Student: The target is Pleckstrin homology-like domain family A member 2: MKTPGEVLREGELEKRSDSLFQLWKKKRGVLTPDRLSLFPAGAGARPKELRFHSILKVDCVERTGKYVYFTIVTTDRKEIDFRCAGESCWSAAITLALIDFQNRRALQDFRGRQERAAPAPAPPGPRSS

The starting nanobody is: EVQLVESGGGLVQPGGSLRLSCAASGFNFSGYLMSWVRQAPGKGLEWVATIKRLGGITFYVDSVKGRFTISRDNAKKSLYLQMNSLRAEDTAVYYCAKIDRETGTIDSRGQGTLVTVSS

Computed backbone of the complex, before any changes:
């Protein structure tokens, strides 16, 4: 993973509205290595950005003959409900991208600790020969 | 089969409090959004509150905000409504409602529990 901004997946999914009635709203999803962007149907509307930095997990809820239902849980404990056509594989794609993001972050943290903690290698000593 | 059993209703004076409970069975309770809806005498159903699957996100009709609190216990398969500062206009039969995952409408509801707020 890879170039930031590279589109890993693009297509339709539905997000449950943030209201008392909890309606399903169609969105155009764009998945990149660091986020999921959700574009509403109307032209000119700003997308909702779900940055992987703020995502705790992707929770697979149910698979029916028509839909796969899943929830993105954020680090501040929000629940964002989605559904998609079963063949679209959105939940799997988002889960894999999140895991890749988390692994890249963990590697960067490890390298940072290693650079601060590890002494420089000693140069080879001179030989008597 | 889905069963939803409401309890905790009764007669209370204005300003009083009641706590409604709903025992759920016959479905994966933690997999569904749940609602309280109410029906005043001679009126249609009114959505009162909705709670998401994990219990951290709630929504209320404006007339009850700050007075009512919806909660759930997924381990006990139970839904609750804490009603404070009750008013006469809160008088209604209150129903625990399972929300259809596809349509967002009421899939199932219980028999209801009567709340009467009268001076």
């Amino acid at each position: 993973m890879k170039t930031p901004g590279e589109v890993l997946r693009e297509g339709e999914l539905e997000k449950r509205s943030d209201s008392l009635f909890q309606l399903w709203k169609k969105k155009r999803g764009v998945l990149t290595p660091d986020r999921l962007s959700l574009f509403p149907a109307g032209a000119g509307a700003r997308p909702k950005e779900l940055r992987f930095h703020s995502i705790l997990k992707v929770d697979c809820v149910e698979r029916t003959g028509k839909y796969v239902y899943f929830t993105i849980v954020t680090t501040d404990r929000k629940e964002i409900d989605f559904r998609c056509a079963g063949e679209s594989c959105w939940s799997a794609a988002i889960t894999l991208a999140l895991i890749d993001f988390q692994n890249r972050r963990a590697l960067q943290d490890f390298r940072g600790r290693q650079e601060r903690a590890a002494p420089a290698p000693a140069p080879p000593g001179p030989r008597s020969s | 089969e889905v069963q939803l059993v409401e309890s905790g209703g009764g007669l209370v004076q204005p300003g009083g409090s009641l706590r409604l409970s709903c025992a759920a069975s016959g479905f994966n309770f933690s997999g569904y959004l749940m609602s309280w809806v109410r029906q005043a005498p001679g009126k249609g159903l009114e959505w009162v509150a909705t709670i998401k699957r994990l219990g951290g996100i709630t929504f209320y009709v404006d007339s009850v905000k700050g007075r009512f609190t919806i909660s759930r216990d997924n381990a006990k398969k139970s839904l609750y409504l804490q009603m404070n500062s009750l008013r006469a206009e809160d008088t209604a039969v209150y129903y625990c409602a399972k929300i259809d995952r596809e349509t967002g409408t009421i899939d199932s509801r219980g028999q209801g529990t009567l709340v009467t707020v009268s001076s």

Tutor: All structures and outcomes here are computed predictions, not experimental measurements.

Student: Numbering each chain sequentially, what does p.Lys52Arg do in the binder's CDR2?

Tutor: Lys52 forms salt bridges with target Asp18 and Asp81 and contacts Glu79. The mutant scores far above the start and becomes the reference. Arg52 hydrogen-bonds to target Gln22 and the Ser17 backbone. Its broader hydrogen-bonding group may outweigh the cost of lying against the target's similarly charged Arg16.

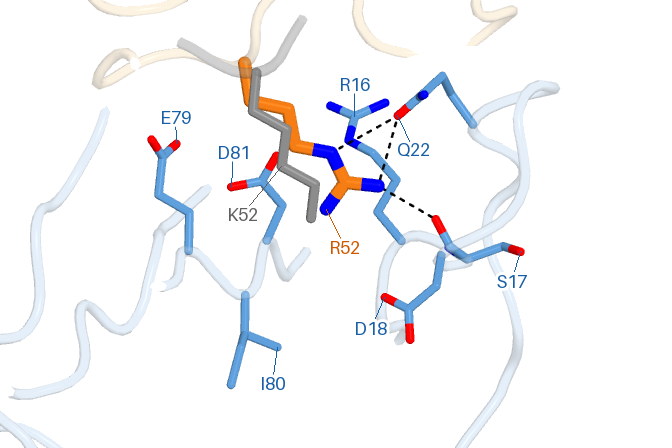
Mutation p.Lys52Arg, old side chain gray and new orange, with target Arg16, Ser17, Asp18, Gln22 and Asp81 in blue. Dashes in these pictures mark polar contacts in a single prediction; the description keeps to bonds found in a majority of the models.

Student: What about p.Asn28Asp in CDR1 with p.Glu102Pro in CDR3?

Tutor: Asn28 grazes target Val61 and Glu62, while Glu102 rests against target Tyr67. Predicted binding is much weaker, so neither is kept. Asp28 has no lasting contact, and the Pro102 backbone bonds to target Arg83. Proline might strain the loop, but this pair cannot assign blame.

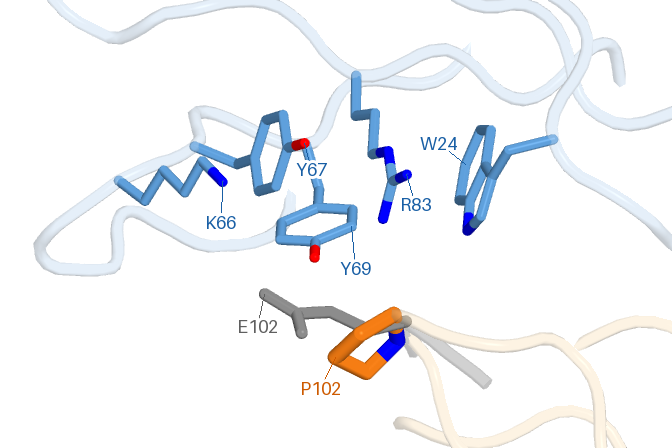
Mutation p.Glu102Pro with target Trp24, Tyr67 and Arg83.

Student: How does p.Ile57Thr fare in CDR2?

Tutor: Ile57 lies against target Glu79. The mutation is predicted to be beneficial and joins the reference. Thr57 makes hydrogen bonds with Glu79 involving both backbones, and binder Trp47 and Thr50 gain contacts with the target's Leu20 to Gln22 loop. A small polar residue probably suits the exposed strand backbone.

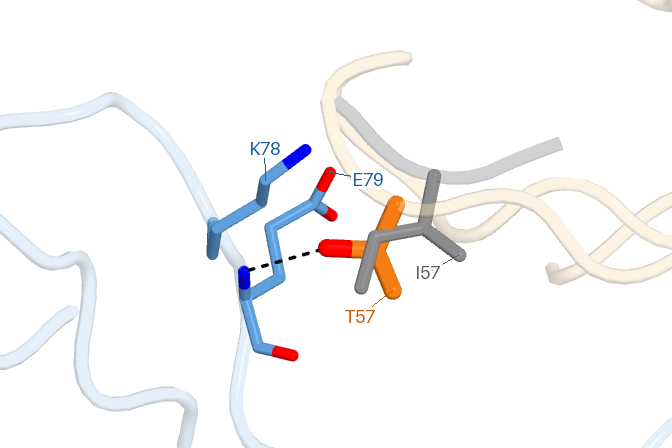
Mutation p.Ile57Thr with target Lys78 and Glu79.

Student: And p.Asn28Asp alone?

Tutor: Asn28 has no stable target contact in this reference. The mutation is predicted to be neutral and is left out. Asp28 finds no partner either, which suggests that proline caused the earlier pair's loss.

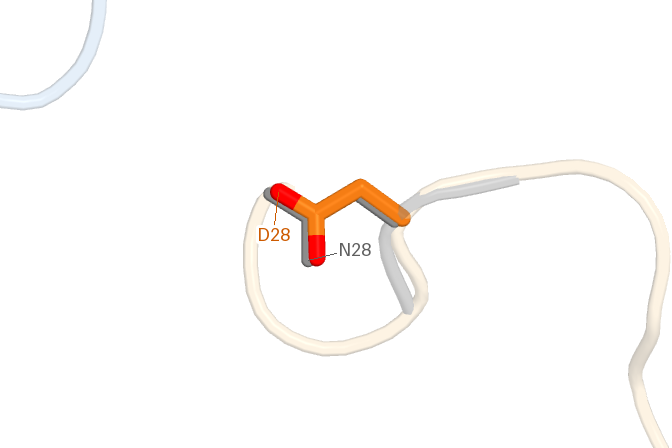
Mutation p.Asn28Asp, with no target residue close enough to draw.

Student: What happens with p.Leu33Ile in CDR1 plus p.Arg101Lys in CDR3?

Tutor: Leu33 sits against target Arg16 and Gln22. Arg101 forms a salt bridge with target Glu62, touches Tyr69, and bonds through its backbone to Arg16 and Trp24. The mutant scores level with the reference, which stays. Of these contacts only Tyr69 is lost, so preserving aliphatic character and positive charge seems sufficient.

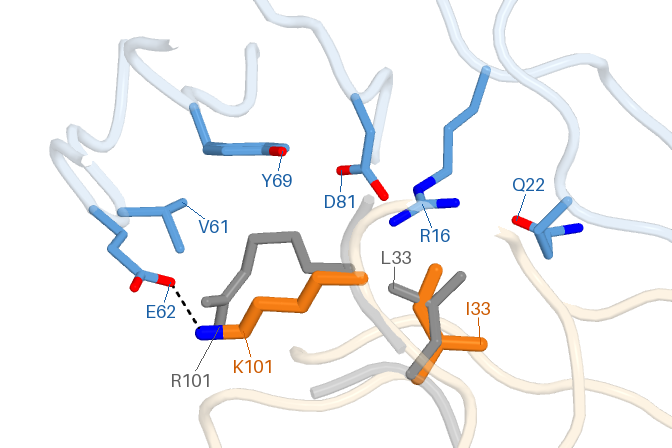
Mutations p.Leu33Ile and p.Arg101Lys with target Arg16, Gln22, Glu62 and Tyr69.

Student: What does p.Leu33Phe do?

Tutor: It replaces the leucine beside target Arg16 and Gln22, and is predicted to destabilize the complex greatly. Phe33 meets target Arg16 and Asp81, but binder Thr50 loses its contacts, and binder Arg52 loses a salt bridge to target Asp18 present in the reference. The ring probably crowds its neighbours.

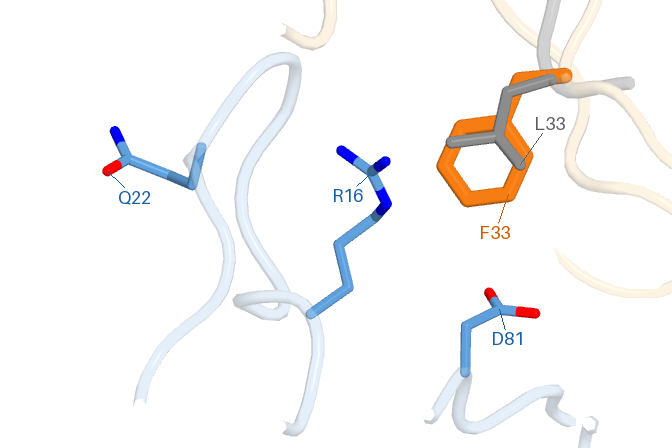
Mutation p.Leu33Phe with target Arg16, Gln22 and Asp81.

Student: And p.Leu33Tyr together with p.Arg101Ile?

Tutor: The leucine touches target Arg16 and Gln22, and the arginine pairs with target Glu62. This mutant scores far below the reference. Tyr33 adds a hydrogen bond to target Asp81, but Ile101 lacks the salt bridge, and binder Trp47 and Thr50 lose loop contacts. Both aromatic bulk and lost charge may contribute.

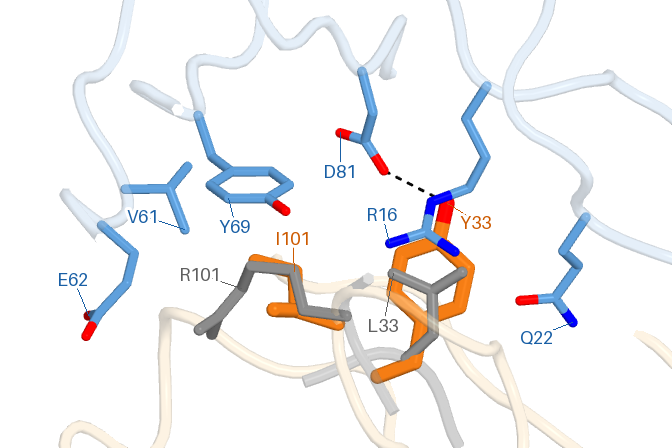
Mutations p.Leu33Tyr and p.Arg101Ile with target Arg16, Glu62, Tyr69 and Asp81.

Student: What is the effect of p.Thr50Ser in CDR2?

Tutor: Thr50 hydrogen-bonds to the target's Leu20 backbone and leans on Gln22. Predicted binding is weaker. Ser50 keeps the bond but loses the Gln22 contact, suggesting that threonine's methyl group supplies useful packing.

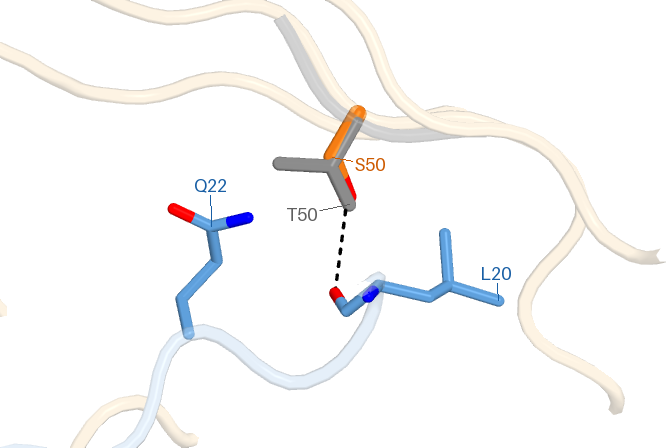
Mutation p.Thr50Ser with target Leu20 and Gln22.

Student: How about p.Phe59Asp, also in CDR2?

Tutor: Phe59 covers target loop residues Asp18, Ser19, Leu20 and Gln22. The mutation is predicted to be strongly deleterious. The new aspartate only skims that loop, and binder Thr50 loses its bond to Leu20. Lost packing is a likely cause, perhaps compounded by negative charge near Asp18.

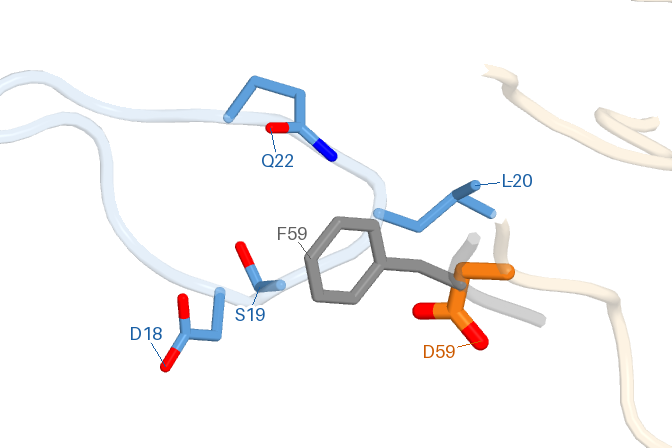
Mutation p.Phe59Asp with target Asp18, Ser19, Leu20 and Gln22.

Student: And p.Phe59Asn?

Tutor: This takes the same ring off the same loop, and the mutant scores below the reference. Asn59 touches target Leu20 and hydrogen-bonds to Gln22 and the Asp18 backbone, while binder Arg52 loses its Asp18 salt bridge. An uncharged amide seems less costly than aspartate, yet its bonds apparently cannot replace a broad aromatic surface.

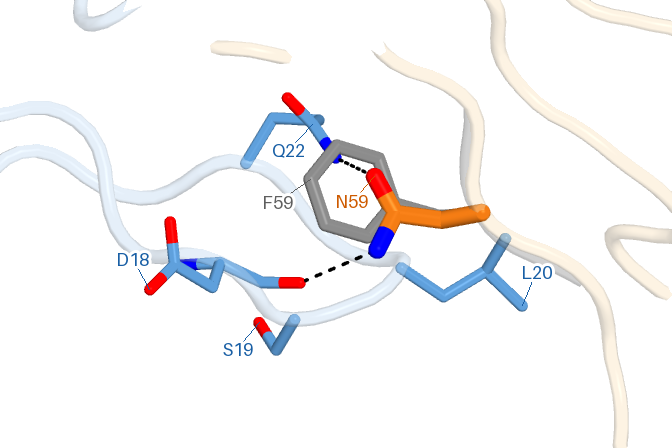
Mutation p.Phe59Asn with target Asp18, Leu20 and Gln22.

Student: What comes of combining p.Arg52Gln and p.Leu54Phe in CDR2?

Tutor: In the current reference, Arg52 bridges target Asp18 and Asp81 and bonds to Gln22 and the Ser17 and Glu79 backbones. Leu54 contacts target Glu79. The pair is predicted to destabilize the complex. Gln52 retains only Glu79, while Phe54 adds packing with target Asp59 and Val73. The lost salt bridges may outweigh that gain, though neither mutation is isolated.

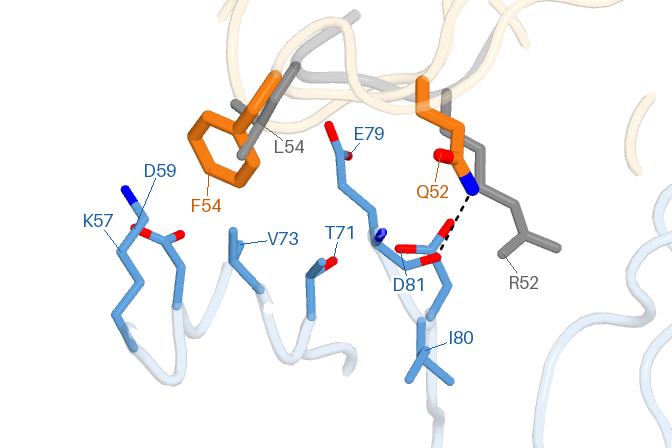
Mutations p.Arg52Gln and p.Leu54Phe with target Asp59, Val73, Glu79 and Asp81.

Student: What about p.Arg52Asn by itself?

Tutor: Arg52 links the target's Asp18 loop to its Asp81 strand. Predicted binding is far weaker with asparagine. Asn52 merely rests against target Glu79, and binder Thr57 and Arg101 also lose contacts. A short, neutral side chain presumably cannot span the two acids.

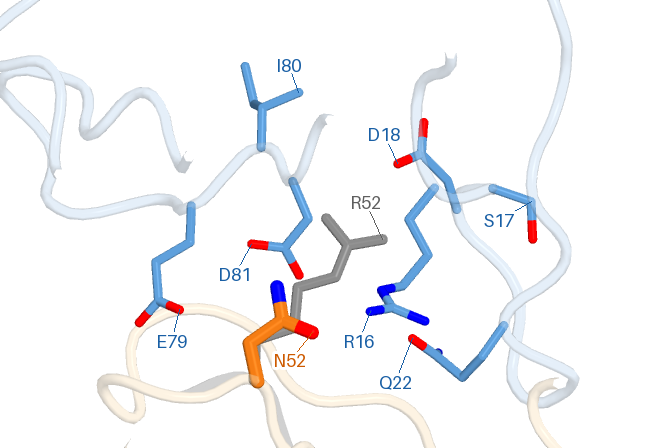
Mutation p.Arg52Asn with target Asp18, Glu79 and Asp81.

Student: How does p.Arg101Phe compare in CDR3?

Tutor: Arg101 pairs with target Glu62, touches Tyr69 and makes backbone bonds to Arg16 and Trp24. The mutation is predicted to be deleterious. Phe101 lies against Glu62 and Tyr69 without the salt bridge or those bonds. Since the lysine-containing mutant holds level, positive charge probably matters here.

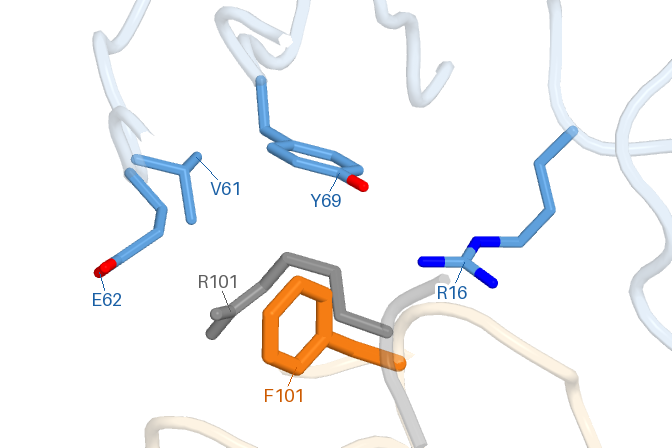
Mutation p.Arg101Phe with target Arg16, Glu62 and Tyr69.

Student: And next door, p.Glu102Ile?

Tutor: Here Glu102 bonds through its backbone to target Trp24 and Arg83. The mutant scores far below the reference. Ile102 only brushes those residues and target Tyr69. Like proline, branched isoleucine may constrain the loop, and both remove an acid near target Lys66 and Arg83.

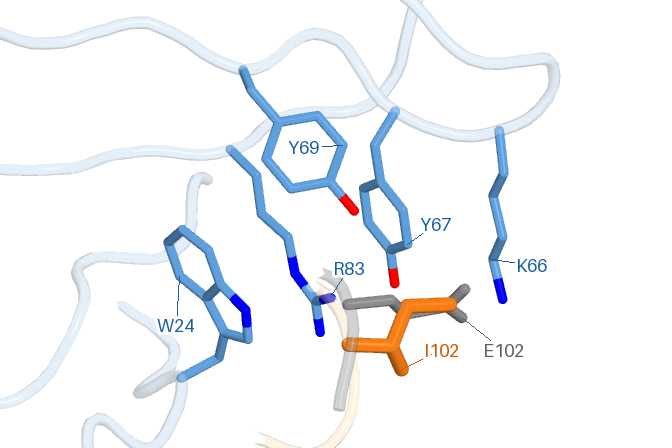
Mutation p.Glu102Ile with target Trp24, Lys66, Tyr69 and Arg83.

Student: What do p.Asp100Ser and p.Gly104Ser do together in CDR3?

Tutor: Both original residues lightly touch target Arg16, and Gly104 also grazes target Phe21. The pair is predicted to stabilize the complex, and both enter the reference. Ser100 remains marginal, while Ser104 hydrogen-bonds to target Arg16 and the Gln22 backbone. Those bonds could explain the gain, but neither mutation can be credited separately.

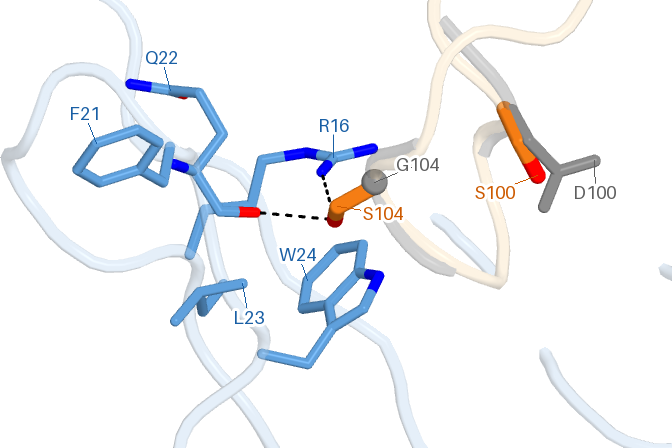
Mutations p.Asp100Ser and p.Gly104Ser with target Arg16, Phe21 and Gln22.

Student: How does p.Arg52Asn behave in this background?

Tutor: Arg52 still bridges target Asp18 and Asp81. Predicted binding is weaker than for the new reference, so arginine stays. Asn52 touches target Glu79 and bonds to its backbone but reaches neither aspartate, again suggesting a need for length and charge.

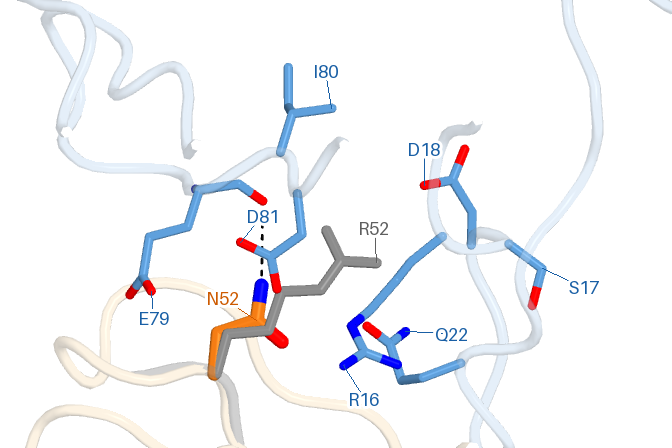
Mutation p.Arg52Asn with target Asp18, Gln22, Glu79 and Asp81.

Student: What about p.Gly55Ala in CDR2?

Tutor: The Gly55 backbone hydrogen-bonds to target Glu79. The mutation is predicted to be neutral and is not kept. Ala55 makes the same bond, so the added methyl seems to be tolerated without contributing.

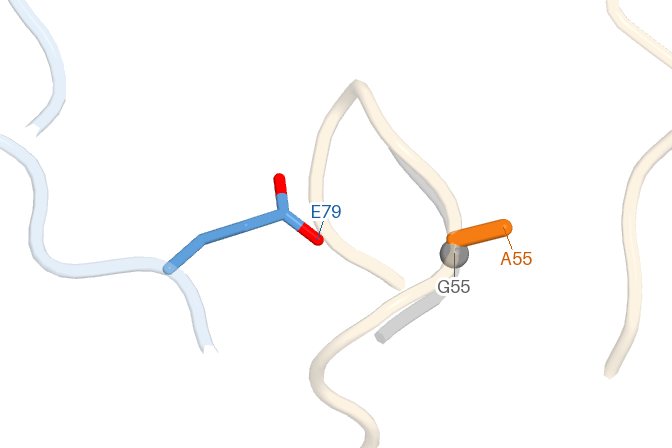
Mutation p.Gly55Ala with target Glu79.

Student: Which design is best overall?

Tutor: The one carrying p.Lys52Arg, p.Ile57Thr, p.Asp100Ser and p.Gly104Ser scores far above the start, with a confidently predicted interface. Its sequence is: EVQLVESGGGLVQPGGSLRLSCAASGFNFSGYLMSWVRQAPGKGLEWVATIRRLGGTTFYVDSVKGRFTISRDNAKKSLYLQMNSLRAEDTAVYYCAKISRETSTIDSRGQGTLVTVSS

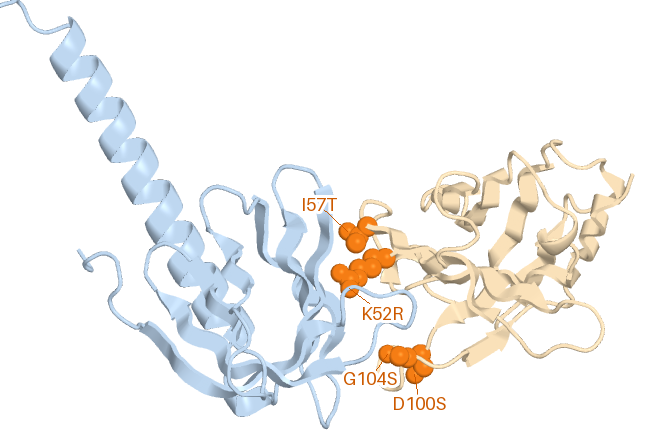
The final complex, target pale blue and binder pale orange, with side chains that differ from the start as orange spheres.

Student: So what does this target want from a binder?

Tutor: In CDR2, the predictions favor arginine at 52 between target Asp18 and Asp81, and a small polar threonine at 57, extending the binder's backbone bonds to target Glu79. Against the target's Asp18 to Gln22 loop, they favor an aromatic ring at binder position 59, threonine at 50 and a medium aliphatic residue at 33. Binder Trp47 also meets that loop, and binder Arg53 pairs with target Asp59, though neither is varied.

In CDR3, they favor positive charge at 101 facing target Glu62, glutamate at 102, which pairs with target Lys66 in the final model, and serines at 100 and 104 together. Binder positions 28 and 55 seem indifferent to the mutations tried. The predictions argue against aromatics at 33, serine at 50, shorter neutral residues at 52, small polar ones at 59, hydrophobic ones at 101, and isoleucine or probably proline at 102.